The surface this nanobody covers on its target, bacterial 6-carboxy-5,6,7,8-tetrahydropterin synthase, is made of short stretches of strand and the loops beside them, rich in histidine and small polar residues. Nothing here is measured in a laboratory: the structures and the effects on binding are all computed.

The target sequence: MFEIEVELSFSSAHYLRGYKGKCESLHGHNWRVKATVSGKELNKEGLLLDFKELKERLRNVLEELDHKNLNEISYFKKVNPTSENIAKFIFDKLKREIIKGKLKKITVWESDNSSASYYEE

The starting nanobody: QVKLEESGGGSVQAGGSLRLSCAASGHTFSDYAMGWFRQVPGKEREGVARIFVGFNIPWYADSVRDRFTISQDNAKNTVYLQMNSLKLEDTAIYYCTLGDFERSGDAEEYEVWGQGTQVTVSS

Predicted starting complex, target first:
């Protein structure tokens, strides 16, 4: 079983509804995002999936979030834009774009030392 | 060293308007927030409005929503607070602040503060 990973980042503002504390008020994060794809088979060049292609597809998903107020995005009007829900949103969107291998995990860091992941399998 | 140059303020009758300006220089943040807190003597500072510079995403306290408008001029590193329909309770010292993009609404999280500008609303 092979895995590849790529990392990109985006910046956005959010707040958490019903939460007491700092996250109650609108504030920003520079989110770091890692996508992990797995698979058993390589192509003729020995690649599971081209890093540039995976980055491009991830970048397109992140552009939906970048420089936005996440609470104004329709998906996040229904659920709080927590790191967990952001990871799931990115996973579900990117999964539909992966045609070779399987999207295994999305990890988002809201800070250097705090992260959340969503994965399937 | 980060510097904030504030202007505007003064006295106005209730229902009137004033415009505050705050120009920033010397900061190294790539993404940052600018805005105003206000303080009535003897009371805690409260957030009024802020804008995430470059994103053009404003935030307003409920007490000023729909009456105040914050805006930015990126070319001049300046933000403006247009204060319309001023009320007696808007009388306060208004402090321009600048902080990292990740700062929340708490005054204790902001390290850079202007000298303060008096706004006085009379009946």
């Amino acid at each position: 079983m092979f895995e590849i990973e790529v990392e990109l980042s985006f910046s956005s503002a959010h707040y958490l509804r019903g939460y007491k504390g700092k996250c109650e008020s609108l504030h920003g994060h520079n989110w770091r995002v890692k996508a992990t794809v797995s698979g058993k088979e390589l192509n003729k060049e020995g690649l599971l999936l081209d890093f540039k292609e995976l980055k491009e597809r991830l970048r397109n998903v992140l552009e939906e979030l970048d420089h936005k107020n996440l609470n104004e995005i329709s998906y996040f009007k229904k659920v709080n834009p927590t790191s967990e829900n952001i990871a799931k949103f990115i996973f579900d969107k990117l999964k539909r774009e992966i045609i070779k291998g399987k999207l295994k995990k999305i990890t988002v860091w809201e800070s250097d030392n705090s992260s959340a992941s969503y994965y399937e399998e | 060293q980060v510097k904030l140059e504030e202007s505007g303020g003064g006295s106005v009758q209730a229902g009137g308007s004033l415009r505050l300006s705050c120009a920033a220089s010397g900061h190294t943040f790539s993404d940052y927030a600018m805005g105003w807190f206000r303080q009535v003597p003897g009371k805690e500072r409260e957030g009024v409005a802020r804008i995430f510079v470059g994103f053009n995403i404003p935030w307003y306290a409920d007490s000023v929503r729909d009456r105040f408008t914050i805006s930015q001029d990126n070319a001049k590193n300046t933000v403006y607070l247009q204060m319309n329909s001023l009320k007696l309770e808007d009388t306060a010292i208004y402090y321009c602040t600048l902080g990292d993009f990740e700062r929340s609404g708490d005054a204790e999280e902001y390290e850079v503060w202007g000298q303060g500008t008096q706004v006085t609303v009379s009946s």

Residues are numbered sequentially along each chain, without an antibody numbering scheme. The site includes target strand residues S11 to A13 and H27 to N30, with loop residues around L26 and from H67 to N69.

In the starting model, the binder's CDR2 lays F52 on target A13, L26 and H27, F55 on S11, S12 and H67, I57 on K68 and N69, and W59 on L26. Binder R50 hydrogen-bonds to target S25 and the L26 backbone. From CDR3, F101 and E102 rest on target G28 and H29, and E109 forms a salt bridge with K22. Each round makes substitutions in the running best, initially this design, and is compared with it.

Does P58F+F101N+S104G leave the nanobody's affinity intact?

Prediction: No, affinity drops. Binder F101 normally rests on target G28 and H29, with a backbone-to-backbone hydrogen bond to G28, while P58 only grazes target L26 and S104 grazes K22 and H27. The variant cannot be placed reliably on the target. Glycine leaves exposed backbone that a flat ring can cover, so the small, polar asparagine at 101 is a plausible cause, though it is not tested alone.

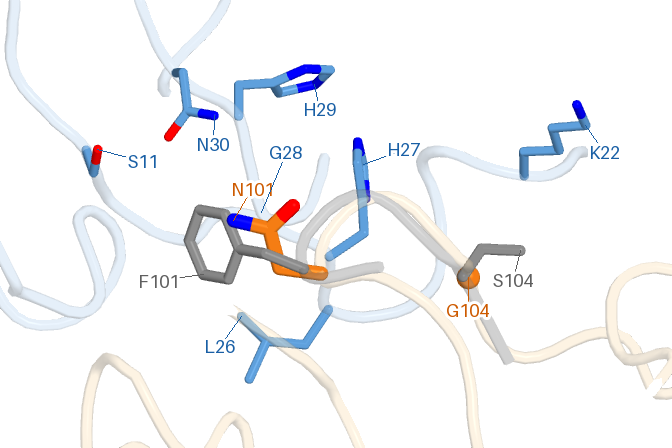
F101N and S104G near target K22, H27, G28 and H29, with old side chains gray, new ones orange and target residues blue. These views use one predicted model apiece and draw its polar contacts as dashes; a bond that most other predictions lack is treated as absent in the text.

Would E102S hurt how this binder sticks to the target?

Prediction: No, it should actually help. The binder's glutamate lies against target G28 and H29 without forming a salt bridge, whereas serine only brushes H27 and G28. Since less contact does better, the likely benefit is removing a negative charge that is costly to shield from water. E102S joins the running best.

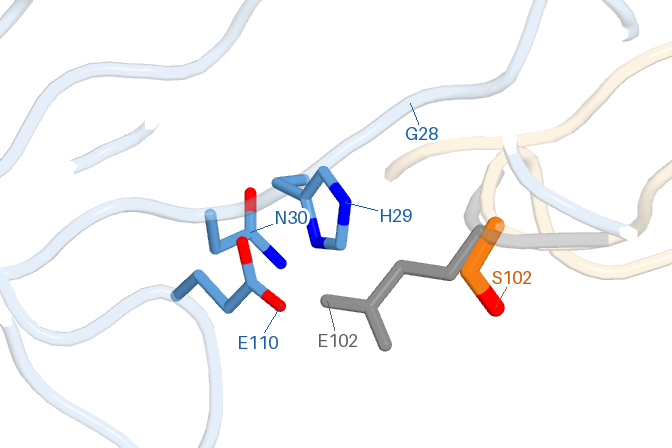
E102S beside target G28, H29 and N30.

Does W59F+F101H+R103P make the binder less effective?

Prediction: Yes, far less effective. In the running best, W59 covers target L26, F101 spreads across S11, G28, H29 and N30, and R103 lightly touches L26 and H27. No dependable complex emerges for the variant. Both rings shrink, one becomes more polar, and proline restricts the CDR3 backbone, so any of these could contribute.

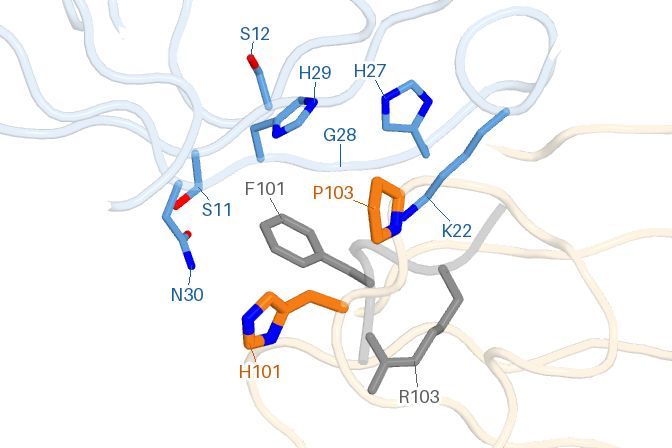
F101H and R103P, laid onto the earlier design's pose, near target S11 and H27 to N30.

What happens to affinity when F55Q+S104G+G105K is introduced?

Prediction: Affinity falls sharply. Binder F55 sits against target S11 and H67, S104 now leans on K22, and G105 skims S25. The model finds no convincing placement after the change. Glutamine lacks the broad face that phenylalanine offers a histidine, but moving a glycine within CDR3 may also alter the loop's shape.

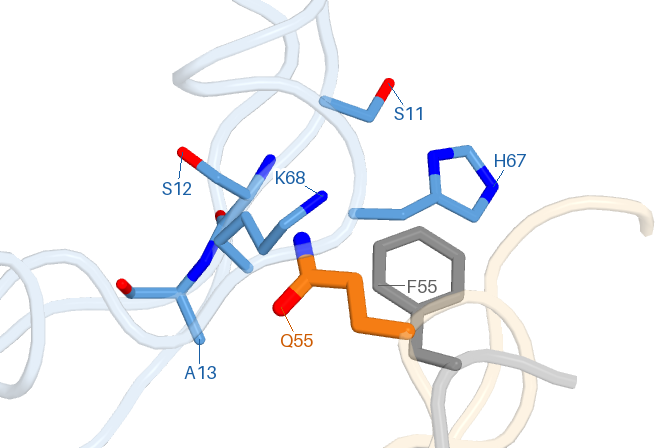
F55Q, laid onto the earlier design's pose, with target S11, S12 and H67.

Is the D31G+F52R+S104G variant going to bind worse?

Prediction: Yes, much worse. Binder F52 nestles among target A13, L26 and H27, while D31 in CDR1 just reaches S11 and N30. The variant's position on the target is uncertain. Putting a charged arginine against alanine and leucine looks the likeliest problem, although the new glycines, one replacing S104 at target K22, cannot be ruled out.

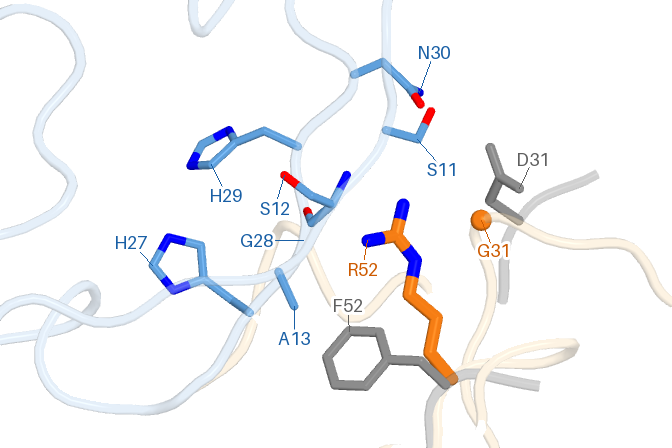
F52R and D31G, laid onto the earlier design's pose, near target S11, A13, H27 and N30.

Does affinity survive D31E+F55S+S104R?

Prediction: No, it drops steeply. Binder position 31 keeps its charge and 104 gains one, while the ring that covers target S11 and H67 shrinks to a serine. The model yields no reliable arrangement. Serine probably cannot fill the space F55 leaves, but this combination does not isolate that effect.

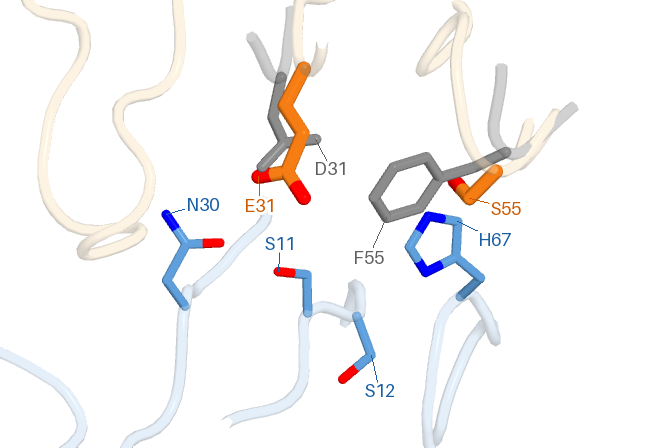
F55S and D31E, laid onto the earlier design's pose, near target S11, N30 and H67.

Would D31S+W59N+F101I+S104L weaken the binder's hold?

Prediction: Yes, it should hurt badly. The binder gives up the tryptophan on target L26 and the phenylalanine over G28 and H29, and the variant has no trustworthy docked position. Isoleucine is hydrophobic but branched, so it may fit poorly where a flat ring lies. With W59 and the lesser contacts at 31 and 104 also changed, that remains an inference.

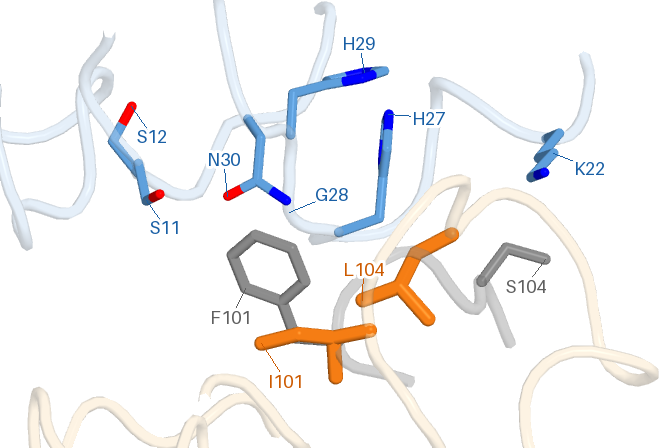
F101I and S104L, laid onto the earlier design's pose, near target K22, G28 and H29.

Does S104R make the binder less effective?

Prediction: No, it is about equally effective. Where serine leans on target K22, arginine forms a salt bridge with E24 and both hydrogen-bonds to and lies against H27. Meanwhile, binder E109 loses its salt bridge with target K22, so gain and loss may cancel. The running best is unchanged. This also suggests that S104R alone does not explain the result for D31E+F55S+S104R.

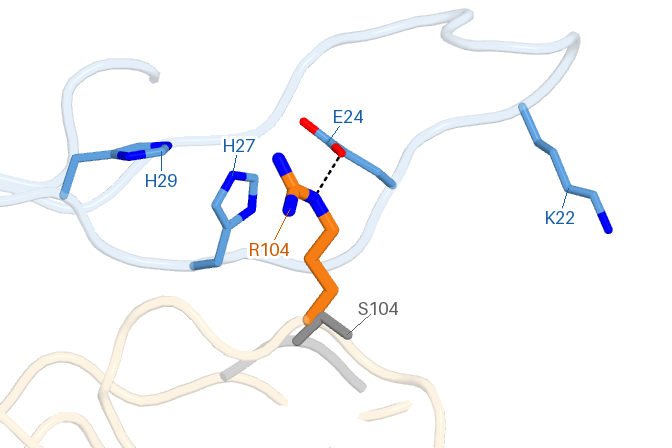
S104R among target K22, E24, H27 and H29.

What happens to affinity with D31K+S104R+Y110F?

Prediction: Affinity rises. Binder K31 settles against target S11 and N30, which aspartate only grazes. R104 again engages target E24 and H27, now adding a backbone hydrogen bond with S25, and the bridge from binder E109 to target K22 again disappears. Binder position 110 makes no lasting contact with either side chain. Because S104R alone is neutral, its companions appear to matter, perhaps through lysine's longer reach. All three substitutions are carried forward.

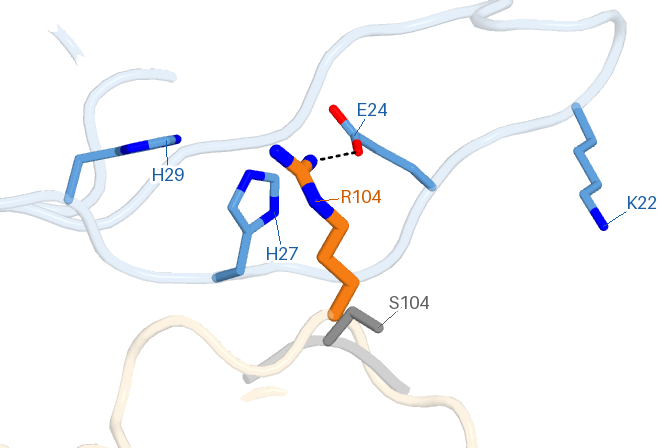
S104R with target K22, E24, H27 and H29.

Is R50V+F55T+G105T going to bind the target worse?

Prediction: Yes, far worse. Binder R50 hydrogen-bonds to the backbone of target L26, which a valine side chain cannot do. Threonine is a small replacement for F55 against target S11 and H67, and it adds bulk at 105, next to target S25. The variant finds no clear seat on the target, and the causes cannot be separated.

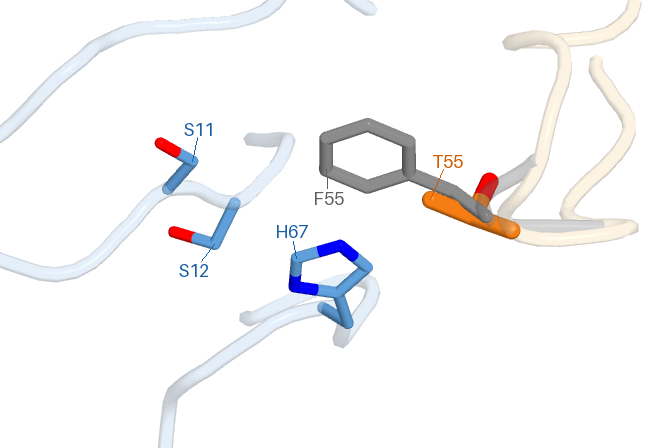
F55T, laid onto the earlier design's pose, beside target S11, S12 and H67.

Does G54I+P58A+E111D leave affinity intact?

Prediction: Yes, affinity is essentially unchanged. Before and after, binder position 54 just brushes target H67, 58 brushes L26, and 111 has no persistent contact. Binder F55 extends onto target S12 without an evident benefit. These peripheral positions seem tolerant, and the running best stays as it is.

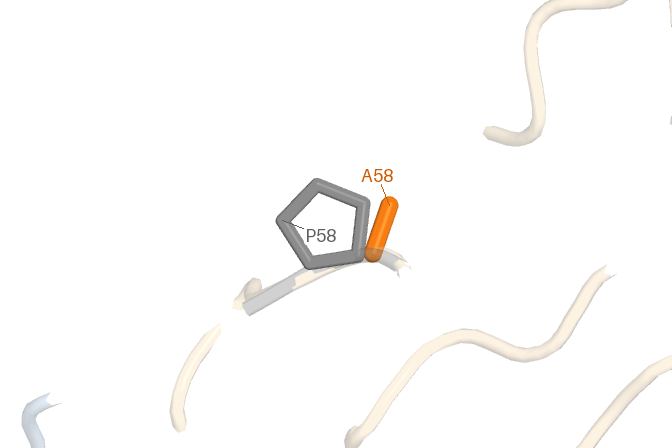
P58A, with no target residue close enough to be drawn.

Would F52P+F55Y+F101Y+R104G hurt binding?

Prediction: Yes, severely. Proline removes the binder's ring from target L26 and H27, and glycine removes the arginine that pairs with E24. The tyrosines keep rings at 55 and 101 but add hydroxyls that may need room or partners. No credible complex is modelled, and so much changes that tyrosine itself cannot be judged.

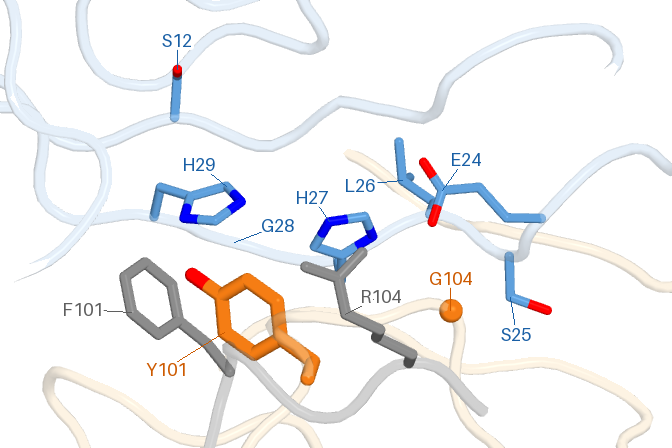
F101Y and R104G, laid onto the earlier design's pose, near target E24 to H29.

Does F52W+F55W+F101Y+R104S leave the binder less effective?

Prediction: Yes, much less effective. Binder positions 52, 55 and 101 stay aromatic but grow, while 104 returns to serine and can no longer bridge to target E24. The placement is again unreliable. Earlier designs dock with serine at 104, so the larger rings are the stronger suspects: the fit around target L26, H67 and G28 may depend on size and shape.

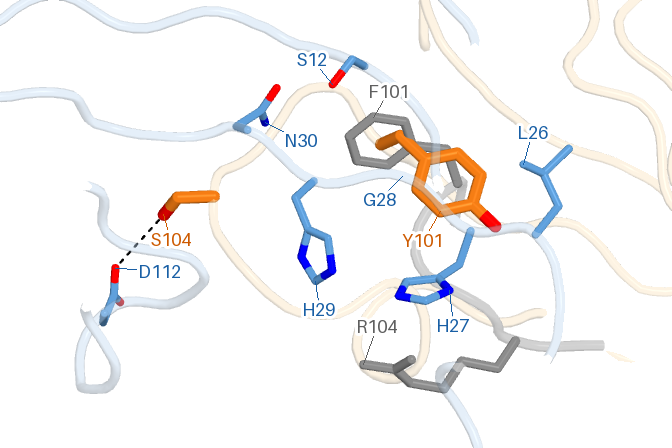
F101Y and R104S near target L26 to N30.

What happens to affinity when A33V+G54I+P58A+R103A goes into the binder?

Prediction: Affinity rises. Binder position 33 still has no stable contact, 54 and 58 still skim target H67 and L26, and alanine at 103 brushes L26 and H27 as arginine does. Binder F55, however, spreads onto target S12 and A13. G54I and P58A bring no gain alongside E111D, so A33V or R103A may help the loops settle, though the contacts do not establish this. All four substitutions enter the running best.

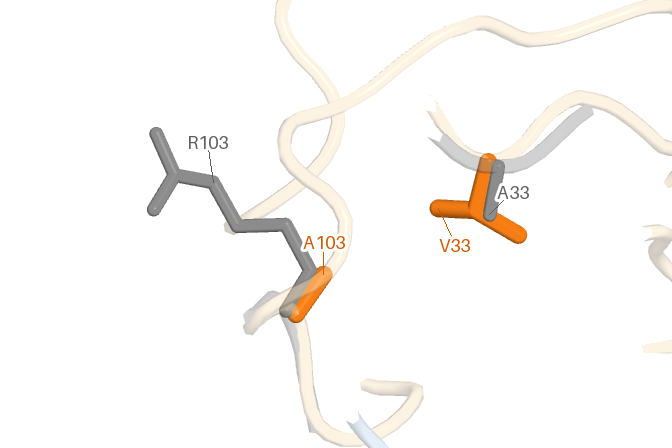
R103A and A33V, with no target residue near enough to be drawn.

Is the F29Y+I54N+S102R variant going to bind worse?

Prediction: No, better. Binder position 29 has no regular contact either way, and 54 remains at the edge of target H67. Arginine at 102 keeps serine's light touch on target H27 and G28 and also reaches N30. Such small changes do not explain the gain, although it fits the idea that 102 does better without a negative charge. These substitutions are kept.

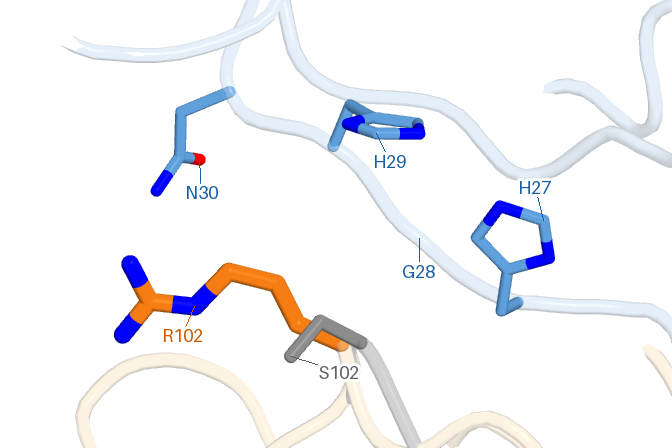
S102R beside target H27, G28, H29 and N30.

That design is the best overall. It is predicted to bind far better than the start, with a confidently modelled interface, and carries F29Y+D31K+A33V+G54N+P58A+E102R+R103A+S104R+Y110F.

Its sequence: QVKLEESGGGSVQAGGSLRLSCAASGHTYSKYVMGWFRQVPGKEREGVARIFVNFNIAWYADSVRDRFTISQDNAKNTVYLQMNSLKLEDTAIYYCTLGDFRARGDAEEFEVWGQGTQVTVSS

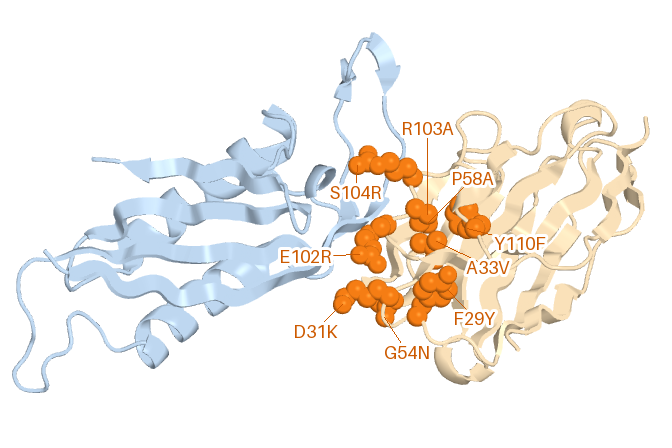
The whole final complex, with the target pale blue, the binder pale orange and side chains that differ from the start as orange spheres.

So what does this target want from a binder? The predictions favor keeping phenylalanine at 52 against target A13, L26 and H27, at 55 against S11 to A13 and H67, and at 101 over S11 and G28 to N30, with its backbone bond to G28. Around these, they favor retaining the binder's hydrophobic W59 on target L26 and I57 on K68 and N69, along with R50's hydrogen bonds to S25 and L26.

At the rim, the predictions favor serine or arginine over glutamate at binder position 102, the only position where a substitution helps by itself. The long, basic K31 near target S11 and R104 at target E24 and H27 are favored as part of a combination. What they argue against is replacing the central rings, whether with smaller, polar, charged or larger side chains, or removing R50. Every variant that does so is predicted to bind worse, although each carries other substitutions too.